Minibinder variants against phosphoglycerate mutase

The starting design is a 67-residue, three-helix minibinder that lies mainly against surface loops of phosphoglycerate mutase from Alphaproteobacteria. All structures and binding outcomes here are computed, not measured.

Target: MAGASLILVRHGRPLIDPDRPSTTWPLCPEGREAVEALAEKIAAYRPVAVATSPEPKARETAEIIAGRLGLPVGLDPGLHEHKRQSLSFGTEEAFREKIARIFEAPGQPVGGIETADAACERLSAALAQHRSRPLVAVTHGTVLSVYVARLLGLDAHDLWRSLHLPDAFVLDADGSLIERL

Starting design: MLTPDQKRLRRVAARLAEHEERGELTPFQQDAVFYILADNGGFEKPSEEMLRQLEAILEAAEEAAAQ

This is the structural model for those sequences.
């Protein structure tokens, strides 16, 4: 498998529990199965390191991948999702506007804490600390979408809409897309 | 023209939005609804699982509001 440097992974589908914070949700059974299938495809690139966001759904994704590779899992809080307060979902129109605003005004905070620009910069800085390549890095949908879209010259909102649970982007050292898994 | 599943989604989401506006959802319920909607591209391609999850949250909210 030619030239892989970074494999960015969106975690698998979580088990949704409306009595607990979403940051605590583990993978659902179907999500685990999909990550197992993804791990087989990732193994072909012979990664040498696995790093992950510490949230259970991401950590469990990383553990499945690392187990297939015979590698340890490194926790990296810098791989966390775009930080925002709980957004009200509102009407369909209000929901669509909130999501669009995250990507259309990436220098402005939506729902409070972190701009999309800041999340992208944080992810970049976290990835730079992991020098062993190819690296598998398990992260989340919004921050992944902004990062990958900028790298590839894509619309981040369109990319975000297209993401699967899990999803993976194999990038070379120049930041070009080798394959989307 | 909306499919039957898209109509079902809009009905359950509208009812949930009413409860949210009245302060009748827990923060965890709000977070779960937001996540479910976001996970499925908002309102475009509902799945049976998504619909059942939203309807279960709605049922719990309606039971709580009735007490």
């Amino acid at each position: 498998m030619a030239g892989a440097s970074l494999i960015l992974v969106r975690h698998g589908r979580p088990l949704i529990d409306p009595d607990r914070p979403s940051t605590t949700w583990p993978l659902c059974p179907e999500g685990r199965e999909a990550v197992e299938a993804l791990a087989e495809k990732i193994a072909a690139y012979r990664p040498v390191a696995v790093a992950t966001s510490p949230e259970p759904k991401a950590r469990e994704t990383a553990e499945i991948i690392a187990g297939r590779l015979g590698l340890p899992v490194g926790l990296d809080p810098g791989l966390h999702e775009h930080k925002r307060q709980s957004l009200s979902f509102g009407t369909e129109e209000a929901f669509r506007e909130k999501i669009a605003r995250i990507f259309e005004a990436p220098g402005q905070p939506v729902g409070g804490i972190e701009t999309a620009d800041a999340a992208c910069e944080r992810l970049s800085a976290a990835l730079a600390q992991h020098r062993s390549r190819p690296l598998v890095a398990v992260t989340h949908g919004t921050v992944l979408s902004v990062y990958v879209a900028r790298l590839l010259g894509l619309d981040a909102h369109d990319l975000w809409r297209s993401l699967h649970l899990p999803d993976a982007f194999v990038l070379d050292a120049d930041g070009s897309l080798i394959e989307r898994l | 023209m909306l499919t039957p599943d898209q109509k079902r989604l809009r009905r359950v989401a509208a009812r949930l939005a009413e409860h949210e506006e009245r302060g009748e959802l827990t923060p965890f319920q709000q977070d779960a609804v937001f996540y479910i909607l976001a996970d499925n591209g908002g309102f475009e391609k509902p799945s049976e699982e998504m619909l059942r999850q939203l309807e279960a949250i709605l049922e719990a909210a309606e039971e709580a509001a009735a007490q």

Helix 2 supplies most of the interface, reaching from target Pro18 and Trp25 to Phe89 and Phe95. Helix 1 covers the target's Ser88–Gly90 loop, and helix 3 rests on its Ile16 and Pro18. Each mutant is built on and compared with the template, the best design so far.

Mutant 1. Phenylalanine 34 and leucine 37 both change to valine. Both touch target Phe89 and Phe95, and Phe34 also reaches Leu87, Ser88 and Ile99. Predicted affinity: compromised. Val34 keeps only the two phenylalanines, suggesting that shorter side chains underfill this hydrophobic patch.

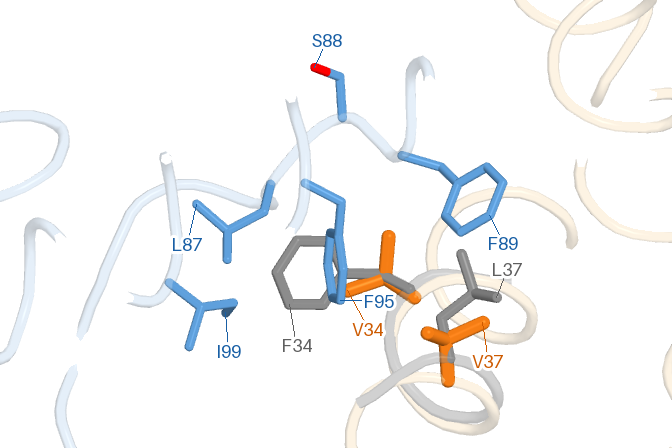
Phenylalanine 34 and leucine 37 to valine (old gray, new orange), with target Phe89 and Phe95 in blue. Here and below, any dashes link polar atoms that lie close in one sampled model; the description keeps to bonds found in a majority of the models.

Mutant 2. Phenylalanine 28, on target Asp19–Pro21, changes to valine, and leucine 37, on Phe89 and Phe95, to tryptophan. According to the prediction, the binder holds the target far less well. Both positions keep their partners, but binder Phe34 loses target Phe89, perhaps crowded by the tryptophan.

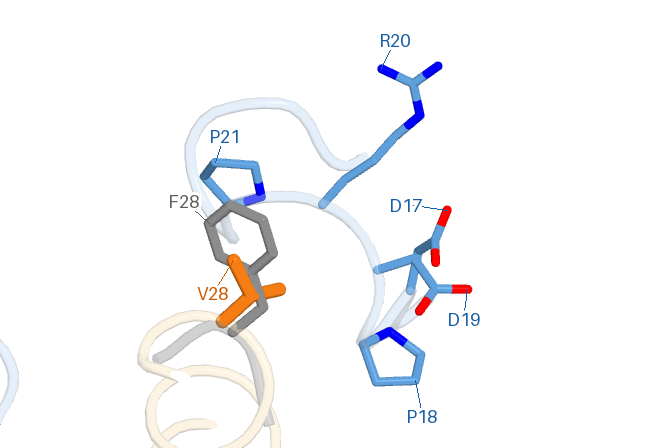
Phenylalanine 28 to valine, beside target Pro18–Pro21.

Mutant 3. Phenylalanine 28, on target Asp19–Pro21, changes to glutamate. The result is a predicted tighter binder, which becomes the template. Glu28 touches the same residues, and a polar side chain probably suits this charged loop better than an aromatic ring.

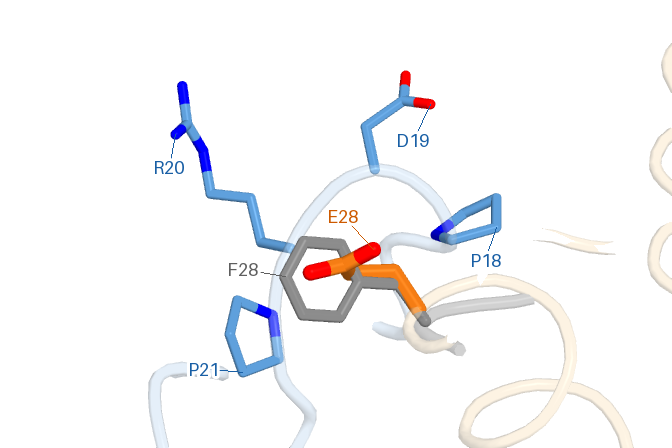
Phenylalanine 28 to glutamate, beside target Asp19 and Arg20.

Mutant 4. Tyrosine 35, on target Pro14 and Trp25, changes to glutamine, and serine 47, a loop residue with no stable partner, to aspartate. Modelled effect: probable improvement, and both changes join the template. Gln35 meets target Ser22 and Trp25, while Asp47 and binder Asp39 form salt bridges with target Arg13 and Arg10, respectively. Charge pairing may explain the gain, though neither change is tested alone.

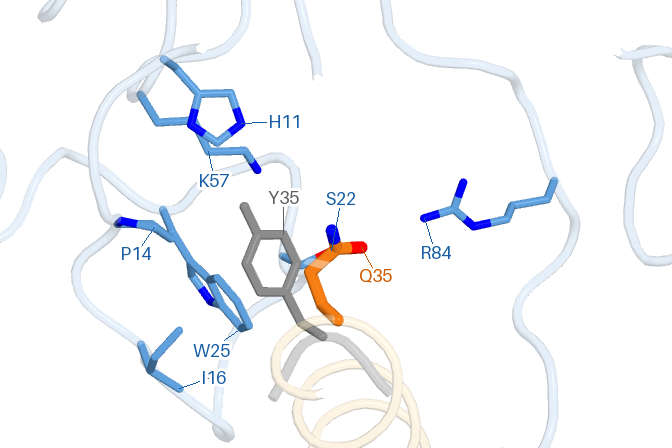
Tyrosine 35 to glutamine, among target Pro14, Ser22 and Trp25.

Mutant 5. Glutamate 20, hydrogen-bonded to the backbone of target Phe89 and Gly90, changes to arginine, and glutamine 35, on Ser22 and Trp25, to methionine. Computed affinity: reduced. Met35 keeps those neighbours, but Arg20 trades the backbone bonds for one to target Ser88, a likely source of the loss.

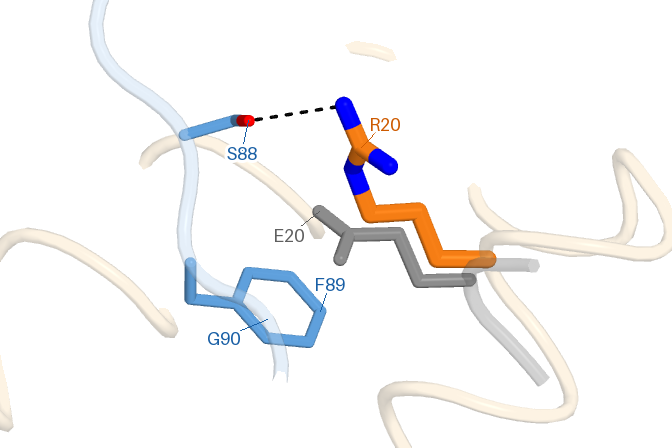
Glutamate 20 to arginine, at target Ser88–Gly90.

Mutant 6. Glutamate 28, on target Asp19 and Arg20, changes to glutamine, and loop glycine 42, grazing Phe95 and Trp160, to alanine. The prediction has the binder holding on about as well as before. Gln28 keeps its partners and Ala42 settles against both target rings, so the charge at 28 appears dispensable.

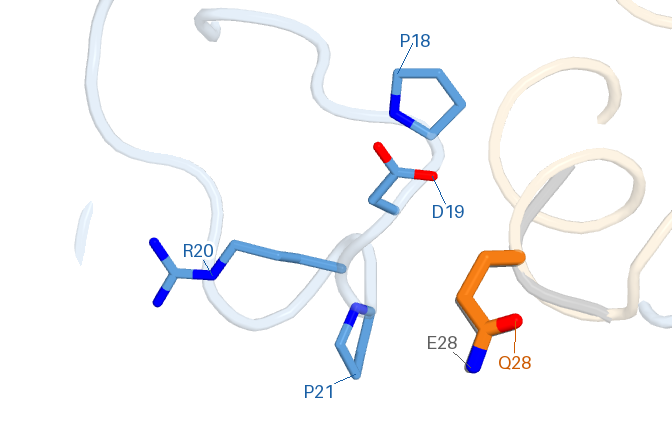
Glutamate 28 to glutamine, beside target Asp19 and Arg20.

Mutant 7. Aspartate 31, hydrogen-bonded to target Ser22, changes to asparagine, and aspartate 39, paired with target Arg10, to glutamate. This mutant is expected to bind more loosely than the template. Asn31 loses the bond to the serine's backbone and Glu39 loses the salt bridge, suggesting that these polar contacts need precise geometry.

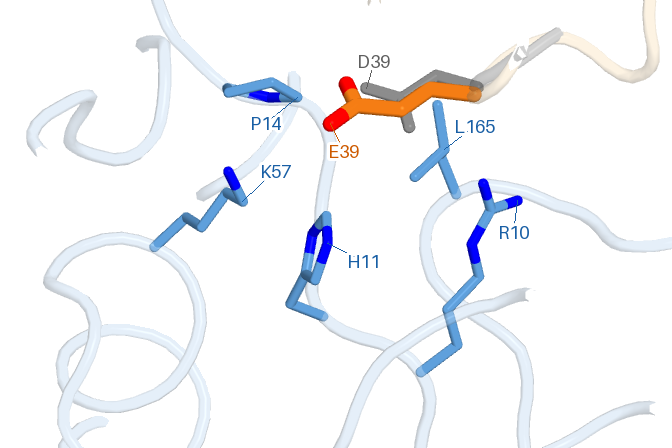
Aspartate 39 to glutamate, near target Arg10 and Leu165.

Mutant 8. Glutamate 20, bonded to the target's Phe89–Gly90 backbone, changes to leucine, and asparagine 40, bonded to target Arg13, to aspartate. Modelled effect: probable severe impairment. Asp40 gains a salt bridge to that arginine, but leucine's side chain cannot hydrogen-bond, and binder Asp31 releases the backbone of target Ser22. These losses plausibly outweigh the new pair.

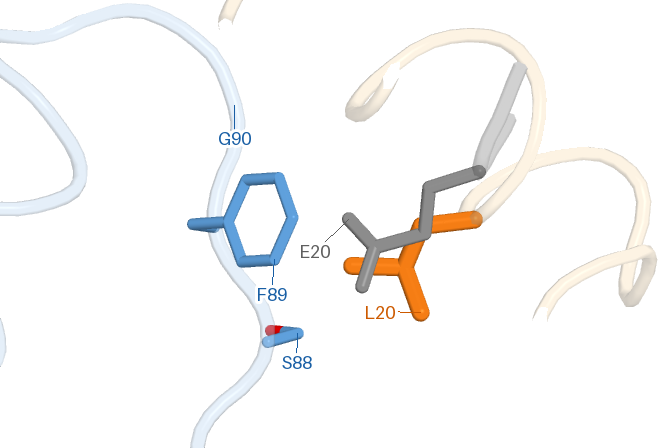
Glutamate 20 to leucine, at target Ser88–Gly90.

Mutant 9. Alanine 38, lightly touching target Arg10, Arg84, Phe95 and Trp160, changes to aspartate, as does glutamate 44, which meets Arg96 and Arg161. Predicted affinity: essentially unaltered. Asp44 retains the salt bridge to target Arg96. Asp38 bonds with target Arg84 and Trp160, but repulsion from nearby Glu81 may cancel the benefit.

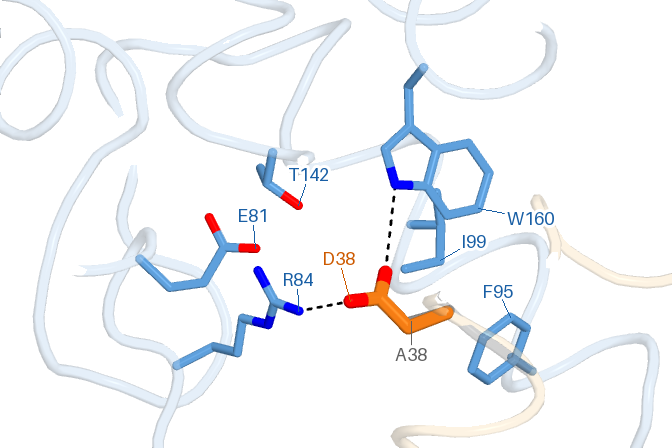
Alanine 38 to aspartate, among target Glu81, Arg84 and Trp160.

Mutant 10. Glutamate 20, on the target's Phe89–Gly90 backbone, changes to arginine, this time alone. According to the prediction, this weakens the binder's hold. Arg20 bonds to target Phe89 but not Gly90, and leaves Ser88. A carboxylate, which can accept bonds from adjacent backbone amides, seems the better match.

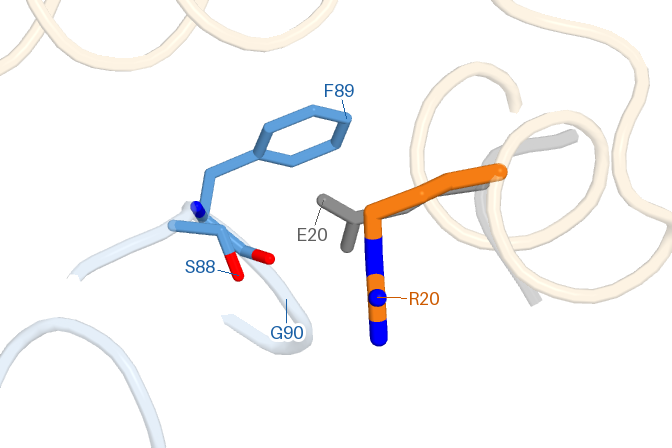
Glutamate 20 to arginine, beside target Phe89 and Gly90.

Mutant 11. Lysine 45, a loop residue skimming target Arg161 and Ser162, changes to asparagine. The resulting binder is modelled as about as tight as the template. Asn45 only brushes the arginine, so the position probably contributes little.

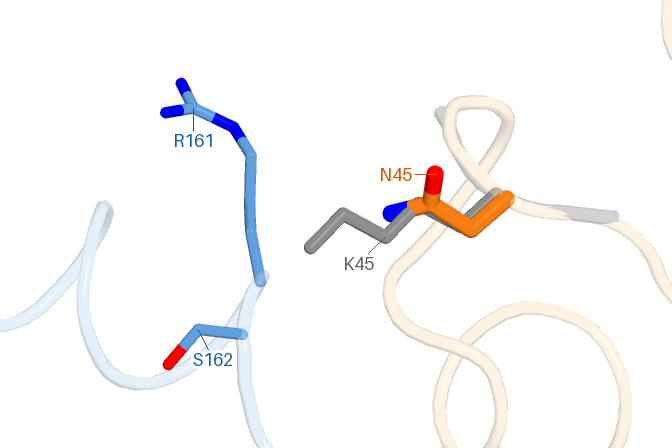
Lysine 45 to asparagine, near target Arg161 and Ser162.

Mutant 12. Phenylalanine 34, against target Arg84, Leu87, Phe89 and Phe95, changes to valine, and glycine 42, grazing Phe95 and Trp160, to phenylalanine. Computed effect: probable major impairment. Val34 gives up target Arg84 and Leu87, and Phe42 finds no lasting partner. Lost packing at 34 would fit mutant 1, although replacing a flexible glycine may also strain the loop.

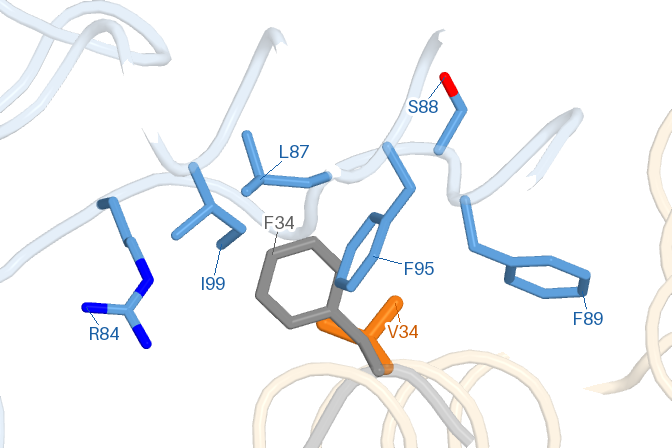
Phenylalanine 34 to valine, among target Arg84, Leu87, Phe89 and Phe95.

Mutant 13. Glutamate 28, on target Asp19 and Arg20, changes to glycine. Expected affinity: about the same. Gly28 merely grazes target Pro18, suggesting that mutant 3 benefits more from removing phenylalanine than from adding glutamate.

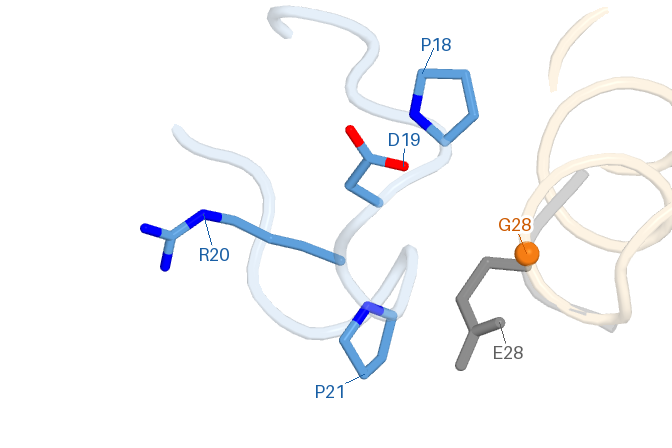
Glutamate 28 to glycine, beside target Pro18–Pro21.

Mutant 14. Glutamate 28, on target Asp19 and Arg20, changes to proline, and loop phenylalanine 43, on Glu92 and Phe95, to arginine. The binder is predicted to hold the target far worse. Pro28 keeps its partners, whereas Arg43 leaves the target helix and hardly reaches Arg161 and Leu163. Losing the aromatic packing is the likelier cause.

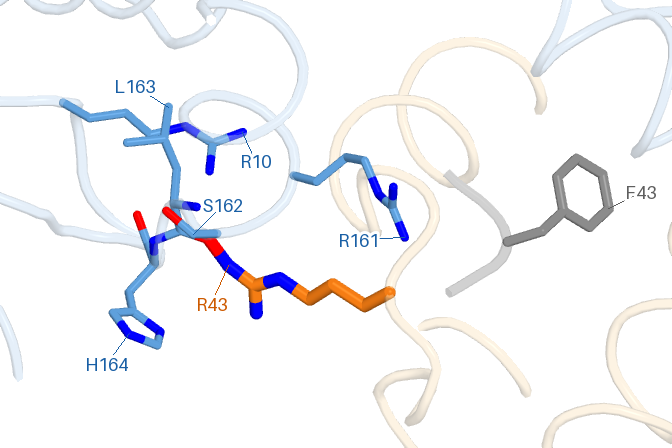
Phenylalanine 43 to arginine near target Arg161 and Leu163, with the old binder overlaid on the new pose.

Mutant 15. Phenylalanine 43, on target Glu92 and Phe95, changes to tyrosine, and glutamine 53 in helix 3, on target Ile16, to asparagine. The result is a predicted tighter binder, and both changes are kept. Each position retains its partners, so the contacts do not explain the gain.

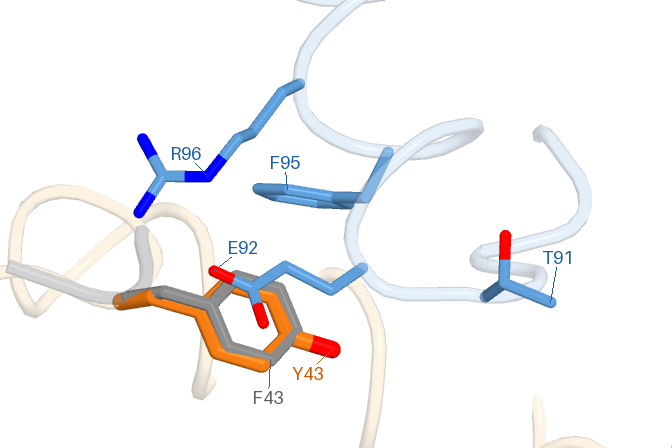
Phenylalanine 43 to tyrosine, against target Glu92 and Phe95.

The best design overall is mutant 15, predicted to bind far better than the start. It carries Glu28, Gln35, Tyr43, Asp47 and Asn53.

Final design: MLTPDQKRLRRVAARLAEHEERGELTPEQQDAVFQILADNGGYEKPDEEMLRNLEAILEAAEEAAAQ

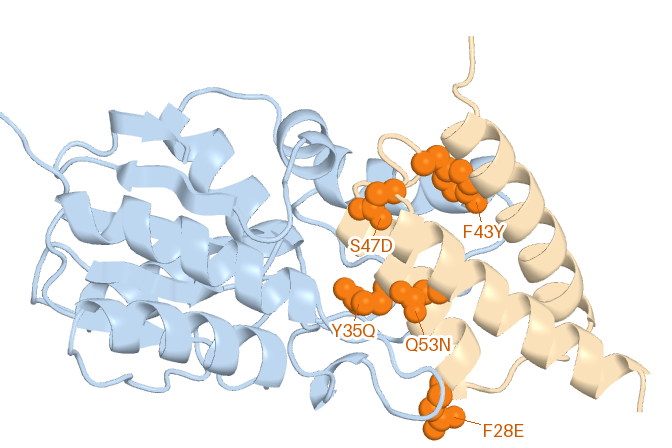
The final complex, with the target pale blue, the binder pale orange and the changed side chains as orange spheres.

The predictions favor aromatic side chains at binder positions 34 and 43, with leucine at 37, over the patch around target Phe89 and Phe95. Around that core they favor glutamate at 20 for the target's Phe89–Gly90 backbone, and aspartates at 31, 39 and 47 for its Ser22, Arg10 and Arg13. Glutamine fits at 35 and asparagine at 53, while 28 tolerates polar or tiny side chains.

They disfavor phenylalanine at 28 and arginine at 20. On the weaker evidence of paired changes, they also disfavor leucine at 20, valine at 34, valine or tryptophan at 37, phenylalanine at 42, arginine at 43, and replacing the aspartates at 31 and 39 together.